Mutating a nanobody against a hydroxyacyl dehydratase

The target is 3-hydroxymyristoyl/3-hydroxydecanoyl-(acyl carrier protein) dehydratase from Marinilabiliaceae.

Target sequence: MQWTIEELIPQRPPFVFVDKVMNFSEGSVTTSFEIKQDGTLVFDGFMQEAGLIENIAQSAAALEGCNAKSNNCKVKVGFIGSVKNLEISRSPKVGEILETQVNILTNAMGVNVAEGIVKSSDEIVAKCVLNIFLKED

Starting nanobody, numbered sequentially along the chain: QVQLQESGGGLVQAGGSLRLSCAASGSTFNIFFMGWYRQAPGKLRELVAAIRSDGSTSYADSVKGRFTISRDNAKNTVYLQMNSLKAEDTAVYYCNAFQLGYWSLLYYWGQGTQVTVSS

Predicted complex (target, then binder):
Amino acid sequence: MQWTIEELIPQRPPFVFVDKVMNFSEGSVTTSFEIKQDGTLVFDGFMQEAGLIENIAQSAAALEGCNAKSNNCKVKVGFIGSVKNLEISRSPKVGEILETQVNILTNAMGVNVAEGIVKSSDEIVAKCVLNIFLKED
Amino acid sequence: QVQLQESGGGLVQAGGSLRLSCAASGSTFNIFFMGWYRQAPGKLRELVAAIRSDGSTSYADSVKGRFTISRDNAKNTVYLQMNSLKAEDTAVYYCNAFQLGYWSLLYYWGQGTQVTVSS
């Protein structure tokens, strides 16, 4: 991938929950993230629920960053209006690499409905749907 | 900013009960998740219980059936009812919340309240 995560999302260390973008299209992104012992929201060797949701949210931000870079446009500001259908099968541990896919299911009237699926070793560990309100400016 | 204030901790005999409260103040709109973590001396911090804005809850296995989390939305307050307390429940209990934001979550911690369970 030609862009670093710092070029794609506004968050900065220690509050970065995506290491890199693996691939993307206009409506989809796949990201990777390694859970480290000293990572934010890693307690007792396990990533907490908020860290998994943050990984999904920052992956959605990275998709917008990729779209903006590819189209030479300004990055749209996205407000997360809701988290729906949250399922967490387990808390992944230090050393696991999260592979997260975000798919835009619907984009209408300035609202993105984004499905996030977090996997580790091809096993789904978390998923949810984000409703994201985009500003056109 | 959101501030979280815990209360209700103290000394209790094994088999007894306590009710912890966590009041959120400040800019509290769009808090999605509130929960309780605990940390005993010499141990790592662990999740105890959580409640989400849709009412769904999560519990650590060690407290299922004994602890109940609930929420009073009018007061922006979360409660942890702790029944059948055991010595191993002794810990500092921390309130935690996260809030929906721009491309990210914002998350907050209280200062903690001590729970001590004596035999």
């Amino acid at each position: 991938m030609q862009w670093t995560i710092e070029e794609l999302i506004p968050q900065r260390p220690p509050f970065v929950f995506v290491d890199k973008v693996m691939n993307f299209s206009e409506g989809s992104v796949t990201t990777s993230f390694e859970i480290k012992q000293d990572g934010t929201l890693v307690f007792d060797g396990f990533m907490q629920e908020a860290g998994l949701i943050e990984n999904i949210a920052q992956s959605a931000a990275a998709l917008e960053g990729c779209n903006a870079k590819s189209n030479n446009c300004k990055v749209k500001v996205g407000f997360i209006g809701s988290v729906k259908n949250l399922e967490i099968s387990r808390s992944p541990k230090v050393g696991e690499i999260l592979e997260t896919q975000v798919n835009i299911l619907t984009n209408a009237m300035g609202v993105n409905v984004a499905e996030g699926i977090v996997k580790s070793s091809d096993e789904i560990v978390a998923k949810c749907v984000l409703n994201i309100f985009l500003k056109e400016d | 900013q959101v501030q979280l204030q815990e209360s209700g901790g103290g000394l209790v005999q094994a088999g007894g009960s306590l009710r912890l409260s966590c009041a959120a103040s400040g800019s509290t709109f769009n808090i999605f998740f509130m929960g309780w973590y605990r940390q005993a001396p010499g141990k790592l911090r662990e999740l105890v219980a959580a409640i989400r804005s849709d009412g769904s809850t999560s519990y650590a296995d060690s407290v299922k059936g004994r602890f109940t989390i609930s929420r009073d939305n009018a007061k922006n307050t979360v409660y942890l009812q702790m029944n059948s307390l055991k010595a191993e429940d002794t810990a500092v209990y921390y309130c935690n919340a996260f809030q929906l934001g721009y491309w990210s979550l914002l998350y907050y911690w209280g200062q903690g309240t001590q729970v001590t369970v004596s035999s």

All structures and outcomes here are computed predictions, and none has been tested by experiment.

The first design combines Phe33Ile in CDR1 with Tyr102Val in CDR3, and is predicted to improve on the starting binder. Ile33 still touches the target's Glu49, while Val102 keeps the target's Val77 but leaves Phe79. Compact, branched side chains appear sufficient at these sites, though neither mutation can be credited alone. This design becomes the reference, the best so far, on which further mutations are made.

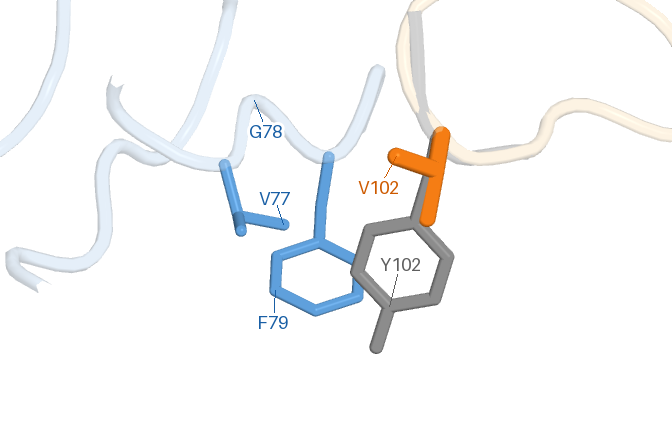
Tyr102Val beside target Val77, Gly78 and Phe79, with the old side chain gray, the new one orange and the target's residues blue. The close-ups each come from a single predicted structure, whose polar contacts are dashed; the text follows the consensus of the predictions, so the two can differ.

Following Leu100Val and Leu105Gln in CDR3, the binder is predicted to bind far more weakly, with no reliable placement on the target. In the reference, Leu100 rests against target Ile80 and Ser82, and Leu105 against Ala50 and Ile53. Shortening one leucine and making the other polar probably weakens this largely hydrophobic contact. Both mutations are dropped.

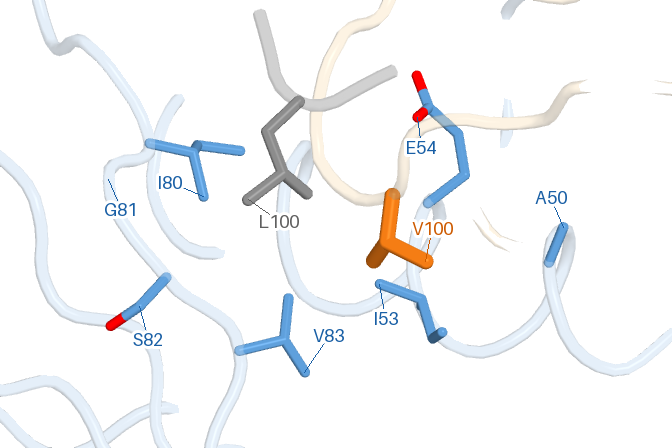
Leu100Val laid onto the reference pose, near target Ile80, Ser82 and Val83.

The Ser56Gly variant, altered in CDR2, is expected to engage the target much less strongly than the reference, and its position becomes uncertain. Ser56 has no stable contact to lose, so the contacts do not explain the result. The serine stays.

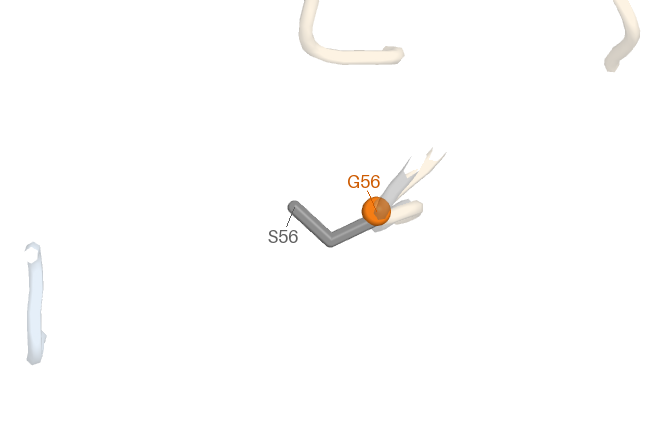
Ser56Gly laid onto the reference pose, with no target residue close enough to draw.

With Phe32Leu in CDR1, predicted engagement improves. Phe32 lies against the target's Ile53, Val83 and Leu86, whereas Leu32 touches only Val83. Leucine may fit this hydrophobic patch more comfortably than a rigid ring, a reminder that more contact need not mean a better design. This is the new reference.

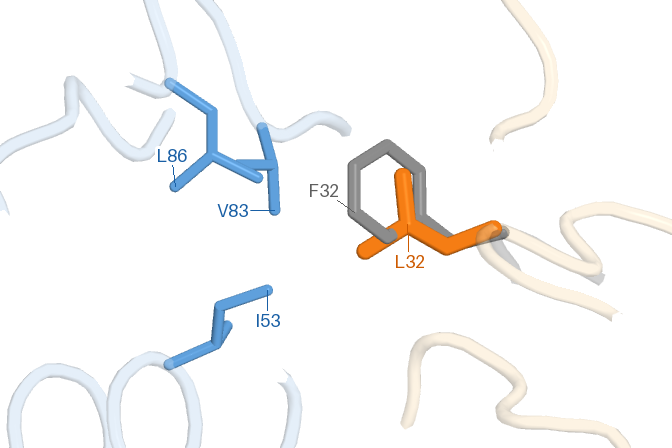
Phe32Leu with target Ile53, Val83 and Leu86.

Judged against the reference, the variant with Phe98Trp and Trp103Ser in CDR3 has a far looser predicted hold, and no dependable binding position. Phe98 normally meets target Leu41 and Ala50. Trp103 occupies a pocket formed by target Ala60, Ala61, Glu64, Val77, Gly78, Ile132 and Leu134, and hydrogen bonds to the backbone of Lys76. Serine would leave that space mostly empty, although the larger ring at 98 may also contribute. Neither is kept.

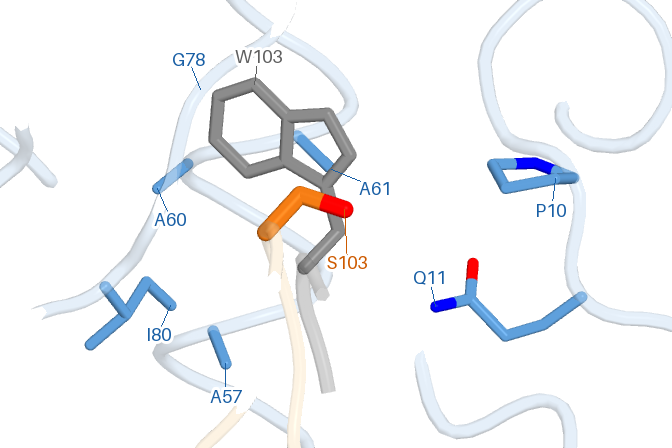
Trp103Ser with target Gln11, Ala60, Ala61 and Gly78.

For predicted binding, Leu32Ser is very harmful. Leu32 touches the target's Val83, but the short, polar serine makes no lasting contact. The site seems to need some nonpolar reach, and leucine remains.

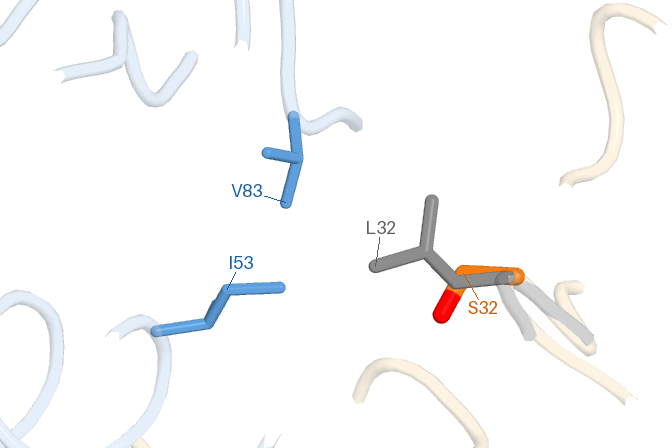
Leu32Ser with target Ile53 and Val83.

Trp103Phe together with Ser104Gly is a large predicted regression, leaving the binder without a trustworthy placement. Phenylalanine lacks the ring NH that tryptophan can offer to the target's Lys76 backbone. Glycine removes the hydroxyl that bonds to target Glu54 and makes the loop more flexible. Either change could matter, and the reference stands.

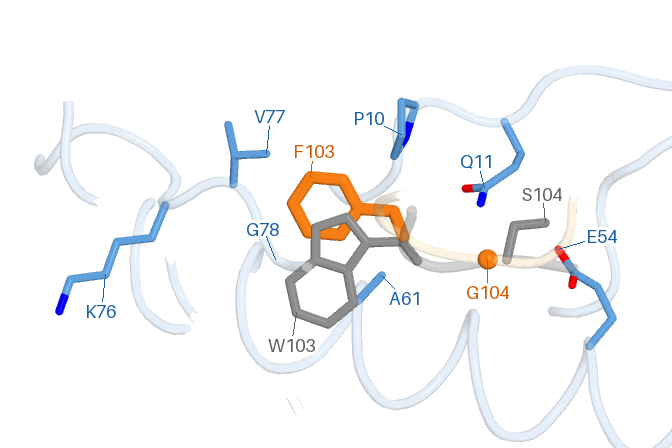
Trp103Phe and Ser104Gly with target Glu54, Ala61, Lys76 and Gly78.

After Ser58Asn in CDR2 and Tyr107Pro in CDR3, the binder is predicted to bind more strongly. Ser58 only grazes target Glu49, and Asn58 has no consistent partner. Pro107 retains tyrosine's contact with target Phe15 but not Thr40. Elsewhere, the binder's Arg52 gains a hydrogen bond to the target's Leu86 backbone, and Trp103 reaches target Pro10. Proline may steady the loop, though its effect is not isolated. Both mutations enter the reference.

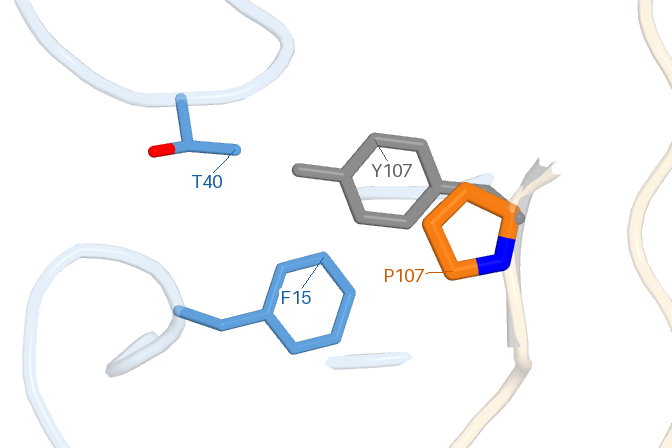
Tyr107Pro with target Phe15 and Thr40.

The Leu32Ala variant is expected to engage the target far less strongly. Contact with target Val83 disappears, as does the bond from the binder's Arg52 to target Leu86. Since nonpolar alanine fares poorly just as serine does, the likely problem is insufficient length. Leucine is retained.

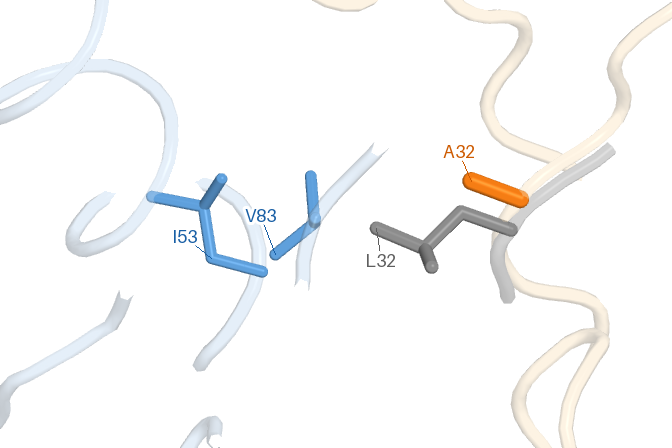
Leu32Ala with target Ile53 and Val83.

With Val102Glu and Ser104Tyr, predicted engagement falls sharply and the binding position is unresolved. In the reference, Val102 sits against target Val77 and Phe79, while Ser104 hydrogen bonds to Gln11 and Glu54. A charge probably suits the first, hydrophobic site poorly, and a bulky ring may crowd the second. Both are discarded.

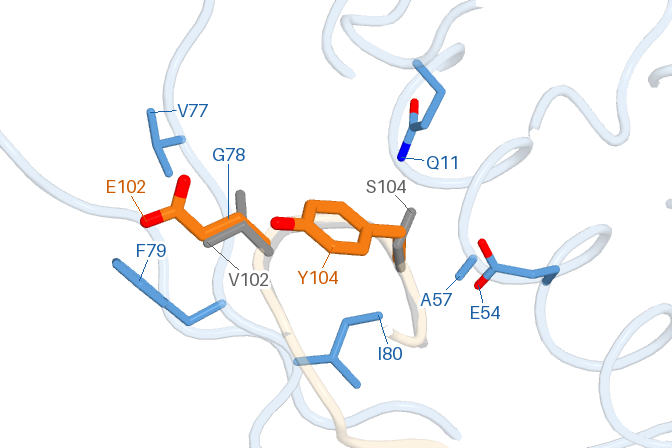
Val102Glu and Ser104Tyr with target Gln11, Glu54, Val77 and Phe79.

Against the reference, the Trp103Asn variant's predicted hold is much looser. Asn103 preserves the backbone hydrogen bonds to target Gln11 and Gly78 and adds a side-chain bond to Gly78. However, it loses all of tryptophan's pocket packing and the bond to Lys76, and the binder's Val102 leaves target Val77. Hydrogen bonds alone apparently cannot replace a filled pocket, so tryptophan stays.

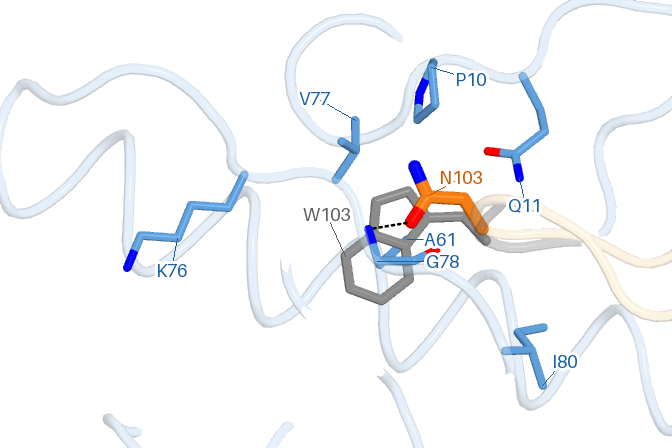
Trp103Asn with target Gln11, Lys76, Val77 and Gly78.

Combining Phe98Tyr with Trp103Phe is highly detrimental to predicted binding, and no credible placement emerges. Tyrosine adds a hydroxyl where Phe98 meets the nonpolar target residues Leu41 and Ala50, while phenylalanine shrinks the ring in the pocket. The pair does not show how the cost divides, and it is set aside.

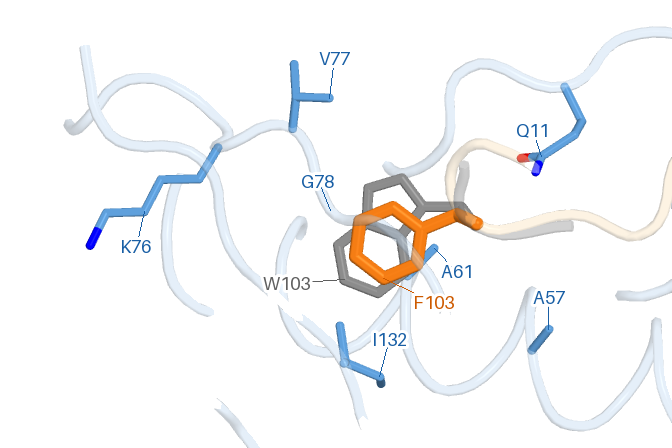
Trp103Phe with target Ala61, Lys76, Val77 and Ile132.

Trp103Phe alone is also a large predicted regression. Phe103 keeps the backbone bonds and still touches target Ala60, Ala61, Glu64, Gly78 and Ile132, but loses Pro10, Val77, Leu134 and the bond to Lys76. Farther away, the binder's Tyr37 and Arg52 lose their hydrogen bonds to target Gln48 and Leu86. Being aromatic is apparently not enough, and this mutation could account for both earlier pairs containing it. The reference is unchanged.

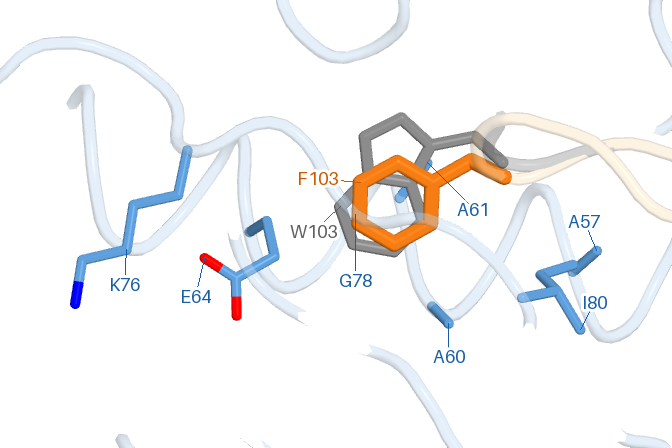
Trp103Phe with target Ala60, Ala61, Glu64 and Lys76.

Following Val102Ile and Leu105Ala, the binder is predicted to bind far more weakly. Ile102 touches target Val77 but not Phe79. Ala105 keeps its backbone bond to target Glu54 but no longer reaches Ala50 or Ile53. New contacts elsewhere, including binder Leu32 with target Ile53 and binder Leu100 with target Val83, do not compensate. Losing leucine's bulk is a plausible cause, though not a proven one, and neither mutation is adopted.

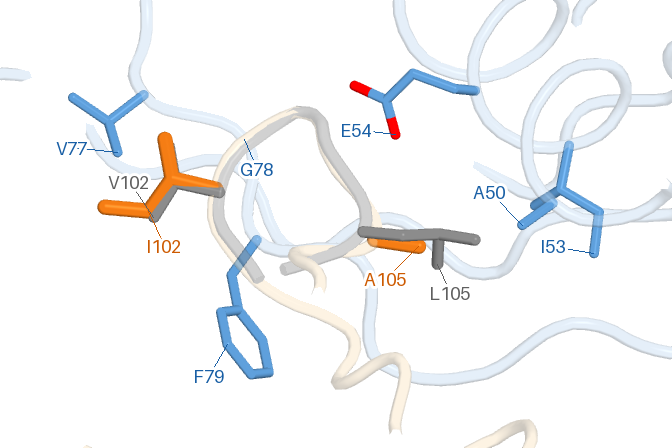
Val102Ile and Leu105Ala with target Ala50, Ile53, Val77 and Phe79.

The variant with Arg52Tyr and Ser56Gly in CDR2 is expected to engage the target more strongly than the reference. Tyr52 replaces arginine's salt bridge to target Glu49 with a hydrogen bond, and still rests on Leu86 without bonding to its backbone. The binder's Asn58 now touches and hydrogen bonds to Glu49, while Ile33 leaves it. Neutral donors thus seem able to satisfy this carboxylate. Gly56 makes no stable contact and was very costly alone in an earlier background, so its effect may depend on its neighbors. Both mutations are carried forward.

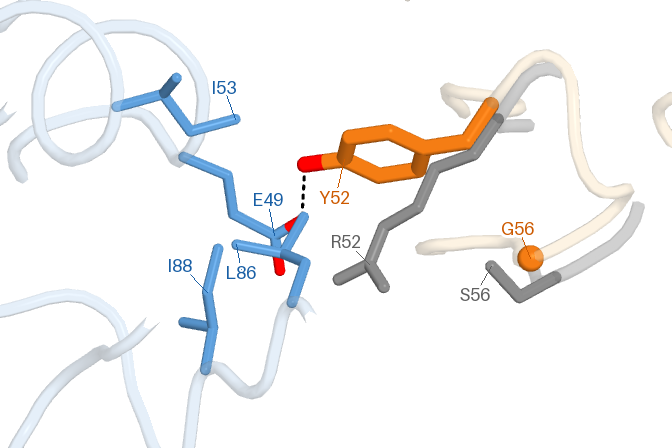
Arg52Tyr and Ser56Gly with target Glu49, Ile53, Leu86 and Ile88.

With Trp103Gln, predicted engagement is greatly reduced and the binder has no well-defined position. Glutamine can donate a hydrogen bond, but it lacks the broad ring that meets target Ala61, Val77, Ile132 and Leu134. Poor filling of the pocket is again the likely reason, and tryptophan remains.

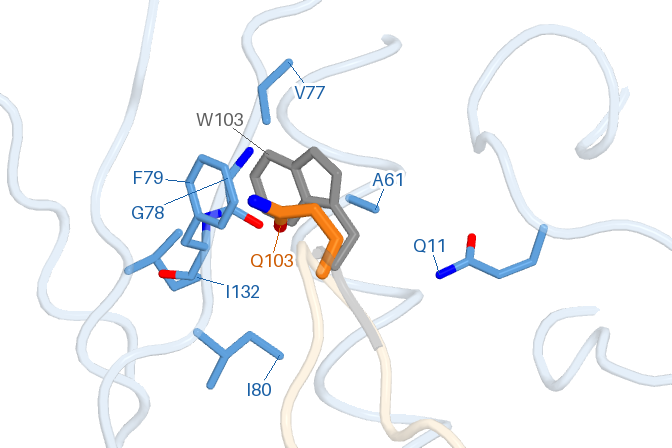
Trp103Gln laid onto the reference pose, near target Ala61, Val77, Gly78 and Ile132.

Judged against the reference, the variant with Leu32Phe and Ile33Phe, which restores the original CDR1, has a far looser predicted hold. Phe32 touches target Ile53 as well as Val83, but Phe33 loses isoleucine's contact with Ala50, and the binder's Tyr37 loses its hydrogen bond to target Gln48. The rings may fit less well than the branched side chains, consistent with the earlier result for Phe32Leu. Both are rejected.

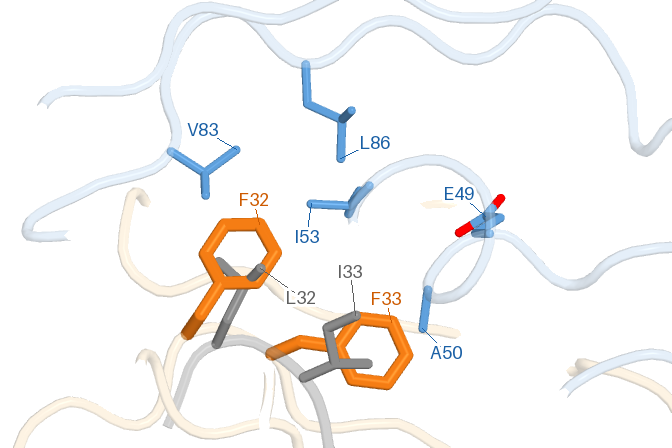
Leu32Phe and Ile33Phe with target Ala50, Ile53 and Val83.

The best design overall is therefore the one obtained with Arg52Tyr and Ser56Gly, which also carries Phe32Leu, Phe33Ile, Ser58Asn, Tyr102Val and Tyr107Pro. It is predicted to be far better than the starting nanobody, and its interface is modelled with confidence.

Its sequence is: QVQLQESGGGLVQAGGSLRLSCAASGSTFNILIMGWYRQAPGKLRELVAAIYSDGGTNYADSVKGRFTISRDNAKNTVYLQMNSLKAEDTAVYYCNAFQLGVWSLLPYWGQGTQVTVSS

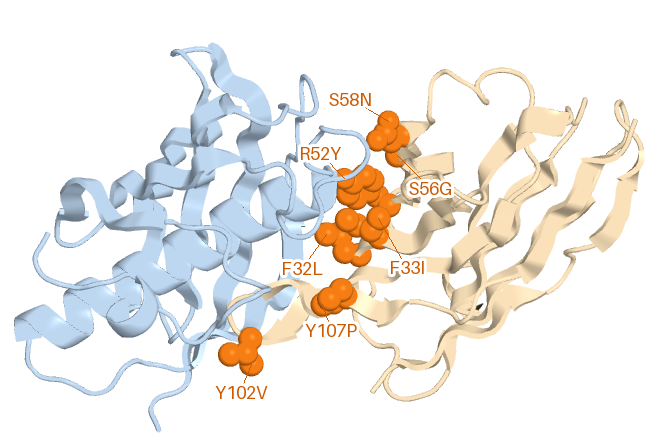
The final complex, with the target pale blue, the binder pale orange and side chains that differ from the start as orange spheres.

Above all, the predictions favor tryptophan at binder position 103, filling the pocket around target Ala61, Val77, Ile132 and Leu134 and bonding to the Lys76 backbone. Every design with a smaller or more polar residue there fares much worse. Backbone hydrogen bonds from binder Gly101 and Trp103 to target Ile80 and Gly78 attach the loop to a target strand.

Around this anchor, they favor medium-sized hydrophobic side chains on the binder: Leu32 against target Val83, Ile33 against Ala50, Leu100 against Ile80, Val102 against Val77 and Phe79, and Leu105 against Ala50 and Ile53. Binder Phe98 covers target Leu41 and Ala50, Pro107 meets Phe15, and the unmutated framework residues Tyr37 and Trp109 meet Phe43. The favored polar contacts are a small donor, binder Ser104, for target Gln11 and Glu54, and binder Tyr52 and Asn58 for target Glu49.

At binder position 32, the predictions argue against both very short side chains and phenylalanine. They also caution against shortening Leu100 or Leu105, making 105 polar, charging 102, enlarging Phe98 or replacing Ser104, although that evidence comes only from paired mutations. Glycine at 56 is supported only alongside Tyr52.